# Fitting an antibody to an SCP2 domain

The surface this antibody covers combines helices bearing exposed hydrophobic side chains, a glycine-containing turn, and a strand whose backbone is open to hydrogen bonding. It belongs to an SCP2 domain-containing protein from Gammaproteobacteria.

Target sequence: MKMTLLLIALGLKLQANALLDQSFRKKIRHINRIVVIKTADGKHSYSYLFRNNMIFCHPGSNKHATVELIWADPEKALQVMLSNEQLDTFSAMGKGELVIKGNFQDALWFTDIAT

Starting antibody Fv: VH: QVQLVQSGAEVKKPGSSVKVSCKASGGSISNEMISWVRQAPGQGLEWMGWILPSAGFTNYAQKFQGRVIITADESSNTAYMELNSLKSEDTAVYYCAKYQLGIYEGDYFYLPLFADIWGQGTMVTVSS VL: DIVLTQTPLSLPVSLGDQASISCRSSQSLVNSSGNSNLHWYLQKPGQSPKLLIYKVSNRFSGVPDRFSGSGSGTDFTLKISRVEAEDLGVYFCSQAGPSLAPTFGAGTKLELK

The two are predicted to dock like this:
Amino acid sequence: MKMTLLLIALGLKLQANALLDQSFRKKIRHINRIVVIKTADGKHSYSYLFRNNMIFCHPGSNKHATVELIWADPEKALQVMLSNEQLDTFSAMGKGELVIKGNFQDALWFTDIAT
Amino acid sequence: QVQLVQSGAEVKKPGSSVKVSCKASGGSISNEMISWVRQAPGQGLEWMGWILPSAGFTNYAQKFQGRVIITADESSNTAYMELNSLKSEDTAVYYCAKYQLGIYEGDYFYLPLFADIWGQGTMVTVSS
Amino acid sequence: DIVLTQTPLSLPVSLGDQASISCRSSQSLVNSSGNSNLHWYLQKPGQSPKLLIYKVSNRFSGVPDRFSGSGSGTDFTLKISRVEAEDLGVYFCSQAGPSLAPTFGAGTKLELK
């Protein structure tokens, strides 16, 4: 599905930035967080693990997640995430299209580094 | 307890600009949504825009797009609203307000977007 | 833009009366999570607005229990069970949910007969 490909591509983008972008490496330095992006219907989920100045990714959820970004609708998630605008993500939260479970500051940090 | 203290009243001529400050004490504005709302004499409340300083986000009411500039200085814990090309109908009391960014219901974080703290207001009079 | 229509615009009362103020939204305020972000403020004469009720029915800290909010969808109500002199002023409903752009009703002036 397009949603699954987007989540994988995001993981690859983050890993490439960690390798190639010194400014990005400063943003993840000393970060120990686990972020899950998933859909409410349970059909799509992907985990992003920030440890030891590196980023590891795996399909599925992670019970040790510090925050979960839960999208009500995969098509809306694609639209908002592909816009690459933090304000669109914030608006989606206000509309209830994106629900945050867990530490909101980790969500805010993640959306900053992912865009 | 967060408090918002605004700059003093101003008298301006048509065509000029005004910049109103809103200084916070008792808490940082960095992760707070600071909104500007005005009230013309005898009229209701009119939202102008907000800023979320830590994320650098601003959102302006369409009516004021192009005339209003909202900024924040995190080091001085102060938000600003600048309104350009003033007209007599811009005569109003201008309020800054802190919006509660979000609330937890169980483990879930929601954005209810209500203003829990208001500044005292700044009267701006635009006359010849 | 979401338009909030308040009725009545002026509500004359005697102290001790029950008062009821209506706010109608031009479109449903129920978001994808089932929540409605409709809030009520009171502006007493010469003062800044102050929050009374958030998310339809939740009283803000320090707000007396004679204030109650209810409603869903497009129709919302603020009730005051026994009006006191300190309750006089202008009541505004407000929302900001879908667009993160707050809008306000025109206000209801609660005043003595």
């Amino acid at each position: 599905m397009k949603m699954t490909l987007l989540l994988i591509a995001l993981g690859l983008k983050l890993q490439a930035n960690a390798l190639l972008d010194q400014s990005f490496r400063k943003k993840i330095r000393h970060i120990n967080r686990i972020v899950v992006i998933k859909t409410a219907d349970g059909k799509h989920s992907y985990s992003y693990l920030f440890r030891n100045n590196m980023i590891f990714c795996h399909p599925g959820s992670n019970k040790h997640a510090t925050v979960e970004l839960i999208w009500a609708d995969p098509e809306k998630a694609l639209q908002v995430m592909l816009s690459n605008e933090q304000l669109d993500t914030f608006s989606a939260m206000g509309k209830g299209e994106l629900v945050i479970k867990g530490n909101f500051q980790d969500a805010l940090w993640f959306t900053d580094i992912a865009t | 307890q967060v408090q918002l203290v605004q700059s003093g009243a101003e008298v301006k001529k048509p065509g000029s600009s005004v910049k109103v400050s809103c200084k916070a004490s008792g808490g940082s504005i960095s992760n707070e949504m600071i909104s500007w709302v005005r009230q013309a004499p005898g009229q209701g409340l009119e939202w102008m825009g907000w800023i979320l300083p830590s994320a650098g986000f601003t959102n302006y009411a369409q009516k004021f797009q192009g005339r209003v500039i909202i900024t924040a200085d995190e080091s001085s814990n102060t938000a600003y609203m600048e309104l350009n090309s003033l007209k007599s109908e811009d005569t109003a009391v201008y309020y800054c307000a802190k919006y509660q960014l979000g609330i937890y219901e169980g483990d879930y974080f929601y954005l209810p977007l209500f203003a829990d703290i208001w500044g005292q207001g700044t009267m701006v009079t635009v006359s010849s | 833009d979401i338009v909030l229509t308040q009725t009545p615009l002026s509500l004359p009362v005697s102290l001790g009366d029950q008062a009821s103020i209506s706010c109608r939204s031009s479109q449903s305020l129920v978001n994808s999570s089932g929540n409605s972000n409709l809030h009520w403020y009171l502006q007493k004469p010469g003062q800044s607005p102050k929050l009374l009720i958030y998310k339809v029915s939740n009283r803000f800290s320090g707000v007396p229990d004679r204030f109650s909010g209810s409603g869903s969808g497009t129709d919302f109500t603020l009730k005051i069970s026994r009006v006191e002199a300190e309750d006089l002023g202008v009541y505004f409903c407000s929302q900001a949910g879908p667009s993160l752009a707050p809008t306000f009703g025109a206000g209801t002036k609660l005043e003595l007969k």

The structures and binding effects described here, however plausible, are computed and not measured. Antibody residues carry H: for the heavy chain or L: for the light chain and are numbered sequentially along each chain. Target residues have no prefix. Each trial edits the running best, initially the starting design, and is compared with it.

## Trial 1

Is binding increased, decreased or unchanged by H:L52F + H:F109L + L:G97S?

Prediction: Greatly decreased.

In the starting design, H:L52 in CDR-H2 rests against F90. H:F109 in CDR-H3 lies against M93, I100 and F104 and shares a backbone hydrogen bond with I100, while L:G97 in CDR-L3 has no consistent partner. The variant cannot be placed reliably on the target. Losing an aromatic ring or crowding F90 could be responsible, but the edits cannot be separated. None is kept.

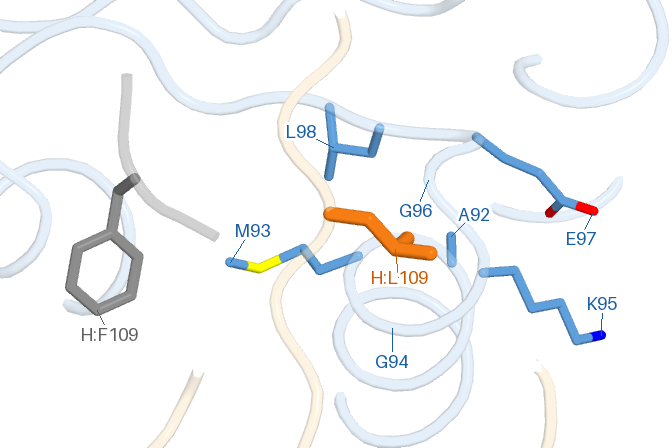
H:F109L is overlaid on the earlier pose near target M93, G94 and K95, with the old side chain gray, the new one orange and target residues blue. Dashes in these pictures mark polar contacts in a single prediction; a bond that most other predictions lack is treated as absent in the text.

## Trial 2

Is binding gained or reduced with H:F57L + H:F109W + L:L100I?

Prediction: Gained.

Leucine at H:57 in CDR-H2 covers the same helical residues as phenylalanine: Q86, L87 and F90. H:W109 retains I100 and F104, gives up M93, and adds a hydrogen bond to the G102 backbone, something an indole can offer and a phenyl ring cannot. L:I100 in CDR-L3 keeps F90 but loses S91.

Elsewhere, CDR-H3 gains contacts with L108, I70 and V99, while H:Y104 loses its hydrogen bonds and H:D107 leaves K101. The benefit may come from the overall fit. All three edits enter the running best.

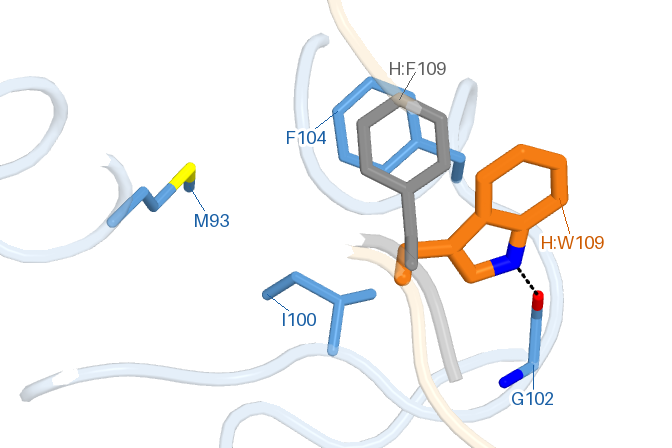
H:F109W is shown with target M93, I100, G102 and F104.

## Trial 3

Does H:L111R compromise recognition of the target?

Prediction: Yes, recognition is severely compromised.

H:L111 in CDR-H3 sits among F90, M93 and F104. With arginine, no dependable binding arrangement emerges, probably because a long, charged side chain is costly to bury in this hydrophobic patch. Leucine stays.

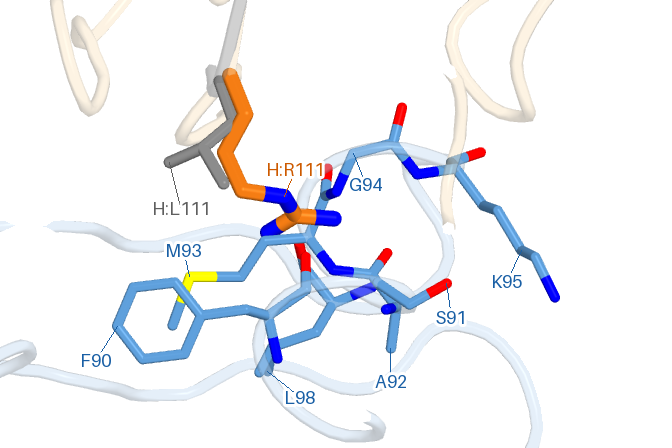
H:L111R is overlaid on the earlier pose near target F90, M93 and G94.

## Trial 4

What is the impact of H:W109A on binding strength?

Prediction: Binding strength decreases sharply.

H:W109 presses against I100 and F104 and hydrogen-bonds to the backbones of I100 and G102. The alanine variant has no trustworthy placement. Alanine could in principle still pair backbone to backbone, so the loss suggests that the large side chain helps seat the loop. Tryptophan stays.

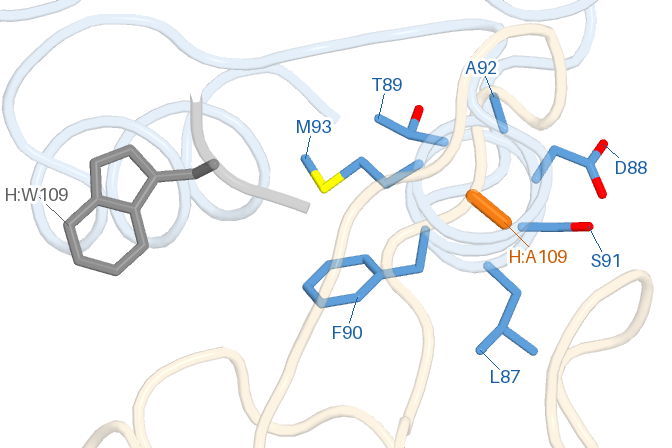
H:W109A is overlaid on the earlier pose, with target L87, F90 and M93 in view.

## Trial 5

Does H:L57K + H:W109F leave binding increased, decreased or unchanged?

Prediction: Greatly decreased.

Lysine at H:57 loses leucine's hold on Q86, L87 and F90. H:F109 keeps I100 and F104 and regains M93, but lacks the G102 hydrogen bond. Other CDR-H3 contacts with L108, I70 and V99 also disappear. Since phenylalanine still fills its site, a charge beside the hydrophobic helix face is the likelier culprit, though it is not tested alone. Both edits are dropped.

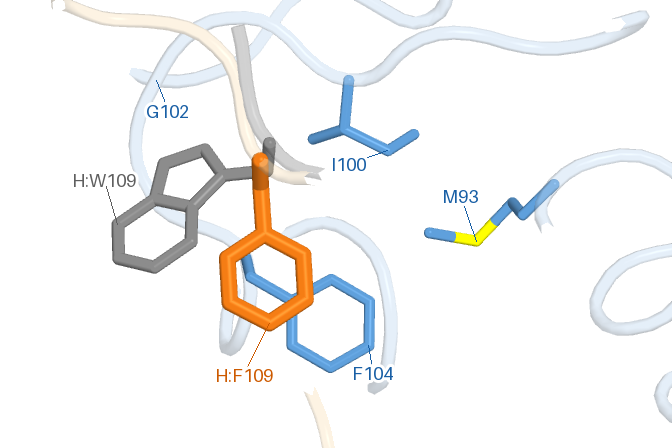
H:W109F is shown with target M93, I100, G102 and F104.

## Trial 6

Is binding gained or reduced with H:G102Y?

Prediction: Reduced, by a wide margin.

H:G102 in CDR-H3 only grazes F104. Tyrosine lies against that ring and hydrogen-bonds to Q105, while H:Y110 loses V99. These contacts do not explain so large a decline. The loop may need glycine's flexibility or small size. The running best is unchanged.

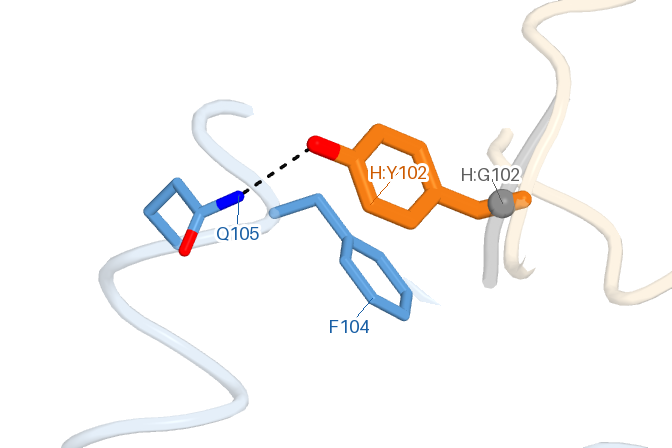
H:G102Y is shown with target F104 and Q105.

## Trial 7

Does H:A55L + L:P98L compromise recognition of the target?

Prediction: No, recognition improves.

H:A55 in CDR-H2 hardly reaches Q86 and D112, whereas the longer leucine settles against F90 and D112. In CDR-L3, replacing L:P98 gives up a hydrogen bond to S91 and packing against K95, leaving glancing contact with G94 and K95. Fuller coverage of F90 or a less constrained light-chain loop could account for the gain. Both edits carry forward.

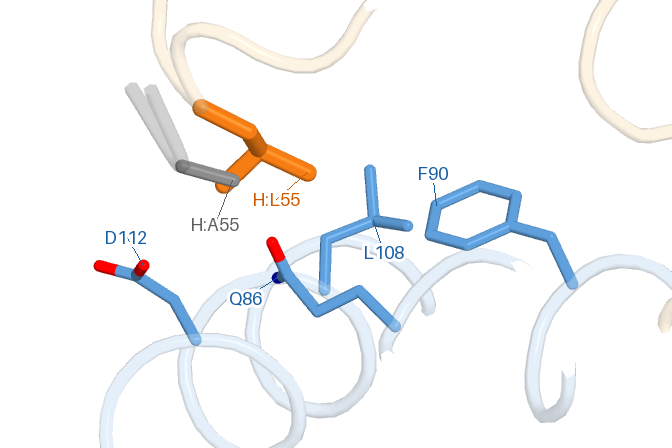
H:A55L is shown with target Q86, F90, L108 and D112.

## Trial 8

How does H:G102I + L:N31T affect binding strength?

Prediction: Binding strength falls steeply.

Beforehand, H:G102 skims F104, and L:N31 in CDR-L1 lies against K95 and hydrogen-bonds to the G94 backbone. The variant's position is too uncertain to assign contacts. Branched isoleucine may strain the loop, consistent with the tyrosine result, and threonine may not reproduce asparagine's hydrogen bond. Neither edit is kept.

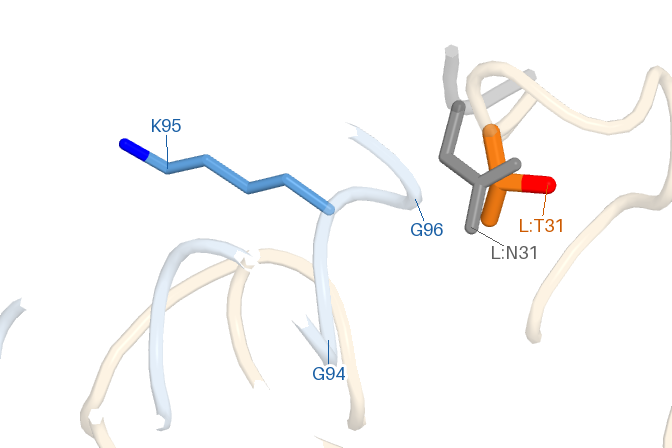
L:N31T is overlaid on the earlier pose near target G94, K95 and G96.

## Trial 9

Is binding increased, decreased or unchanged by H:L52N + H:Y110L + L:I100Y?

Prediction: Greatly decreased.

In the running best, H:L52 meets F90, H:Y110 in CDR-H3 meets V99, and L:I100 meets L87 and F90. The variant yields no convincing complex. Polar asparagine and bulky tyrosine may both fit poorly around F90, but the blame cannot be divided among the three edits. All are discarded.

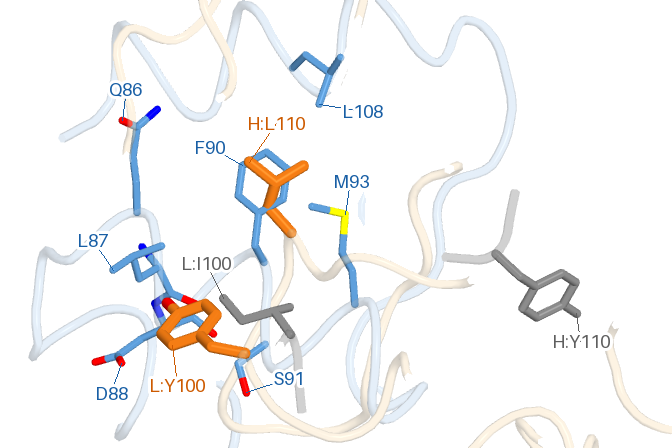
L:I100Y and H:Y110L are overlaid on the earlier pose, with target L87, F90, S91 and M93 in view.

## Trial 10

Is binding gained or reduced with L:G97A?

Prediction: Gained.

Glycine's backbone hydrogen bond with K95 gives way to alanine's contact with G94. Nearby, L:L98 now rests against K95 and L:I100 against S91. The added methyl group seems to seat CDR-L3 more snugly in this design. The edit joins the running best.

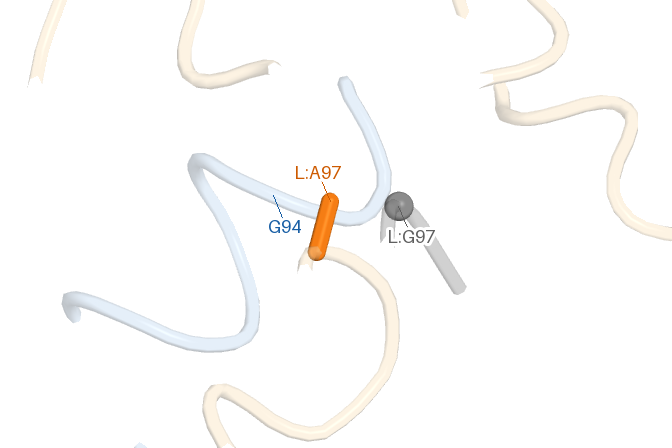
L:G97A is shown with target G94.

## Trial 11

Does L:S32L + L:A97G + L:S99Y compromise recognition of the target?

Prediction: Yes, recognition is compromised.

Leucine at L:32 in CDR-L1 keeps the backbone pairing with K95 and the contacts with G96 and E97, but loses serine's additional hydrogen bond to K95. Neighbouring L:S33 loses its bond to G96. Glycine at L:97 loosens contact with G94, while L:99 goes from brushing S91 to leaning on K95. The lost interactions may outweigh that addition, though no edit is isolated. The running best stands.

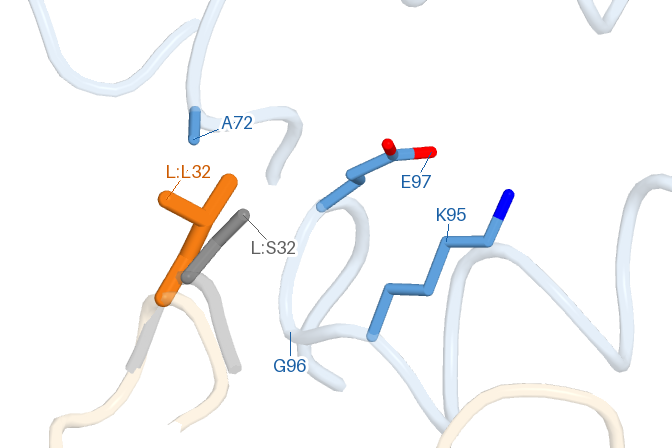
L:S32L is shown with target A72, K95, G96 and E97.

## Trial 12

What is the impact of H:L57M on binding strength?

Prediction: Binding strength is essentially unaffected.

Methionine covers Q86, L87 and F90 just as leucine does, suggesting that hydrophobic character matters more here than exact shape. Leucine remains in the running best.

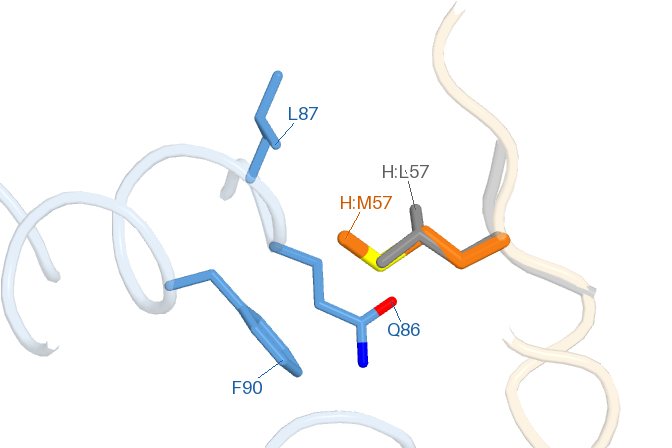
H:L57M is shown with target Q86, L87 and F90.

## Trial 13

Does H:P112V + L:S32L + L:A97G leave binding increased, decreased or unchanged?

Prediction: Increased.

Neither proline nor valine at H:112 in CDR-H3 makes lasting contact with the target. L:L32 again keeps its backbone pairing without serine's extra bond, and L:G97 only brushes S91, G94 and K95. Elsewhere, H:N31 and H:L55 reach L108, and H:Y104 hydrogen-bonds to the G102 backbone. Packing is lost between H:N31 and Q105, H:L101 and L108, and H:Y108 and I70.

Trial 11 shares both light-chain edits, so the difference lies in adding H:P112V, omitting L:S99Y, or both. Valine may act indirectly by letting CDR-H3 resettle. All three edits carry forward.

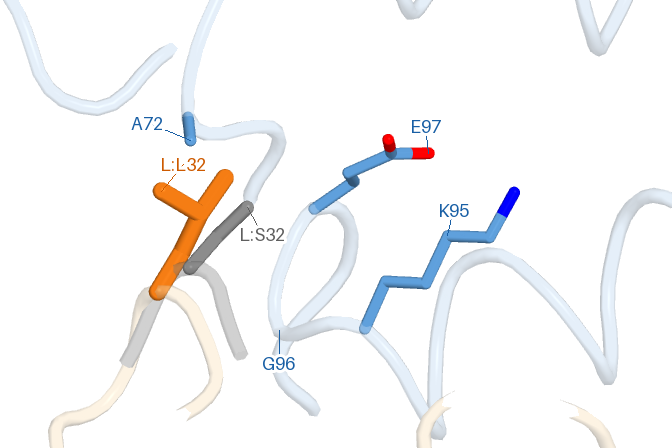
L:S32L is shown beside target A72, K95, G96 and E97.

## Trial 14

Is binding gained or reduced with H:L55A + H:W109F?

Prediction: Neither; it is about the same.

Phenylalanine reproduces tryptophan's contacts with M93, I100 and F104, including the backbone hydrogen bond. Alanine at H:55 leaves F90 and only skims Q86, L108 and D112. H:N31 loses Q105 and L108, but H:L52 picks up L108, perhaps compensating. The running best is retained.

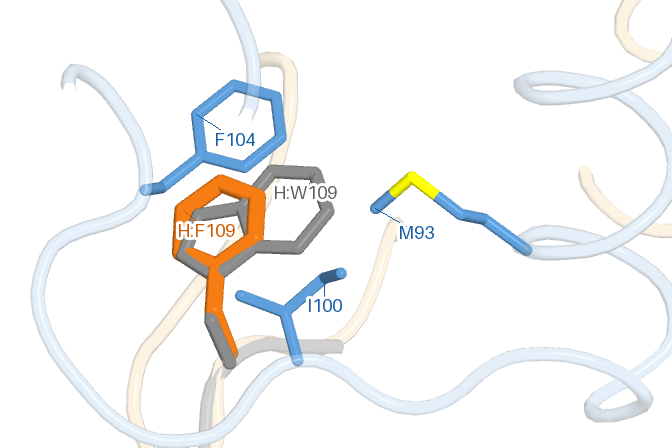
H:W109F is shown with target M93, I100 and F104.

## The overall best

The design from trial 13 is the overall best and is predicted to bind far better than the start. It carries H:A55L + H:F57L + H:F109W + H:P112V + L:S32L + L:P98L + L:L100I.

Final sequence: VH: QVQLVQSGAEVKKPGSSVKVSCKASGGSISNEMISWVRQAPGQGLEWMGWILPSLGLTNYAQKFQGRVIITADESSNTAYMELNSLKSEDTAVYYCAKYQLGIYEGDYWYLVLFADIWGQGTMVTVSS VL: DIVLTQTPLSLPVSLGDQASISCRSSQSLVNLSGNSNLHWYLQKPGQSPKLLIYKVSNRFSGVPDRFSGSGSGTDFTLKISRVEAEDLGVYFCSQAGLSIAPTFGAGTKLELK

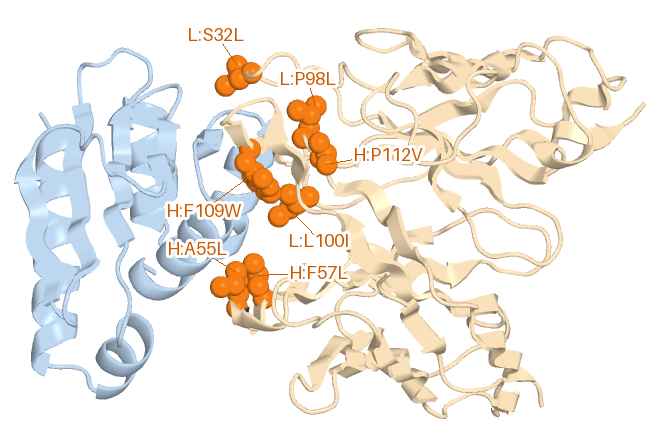
The final complex shows the target in pale blue and the antibody in pale orange, with side chains that differ from the start as orange spheres.

## What this target wants

The predictions favor hydrophobic cover over L87, F90, M93 and F104, supplied by H:W50, H:L52, H:L101, H:L111, L:I100 and leucine or methionine at H:57. They also favor an aromatic residue at H:109, either tryptophan or phenylalanine, with its backbone paired to I100. Leucine at H:55 extends the cover but appears dispensable.

Around this core, the best model hydrogen-bonds to the target's backbone through H:Y104, H:D107, L:N31 and L:L32. The favored designs keep glycine at H:102 and a small residue at L:97, where alanine helps on its own and glycine also serves alongside other edits.

The predictions argue against arginine at H:111, alanine at H:109 and bulk at H:102, even when that bulk adds contacts. Lysine at H:57, replacements for H:L52 and tyrosine at L:100 also look unfavorable, although that evidence comes only from combined edits.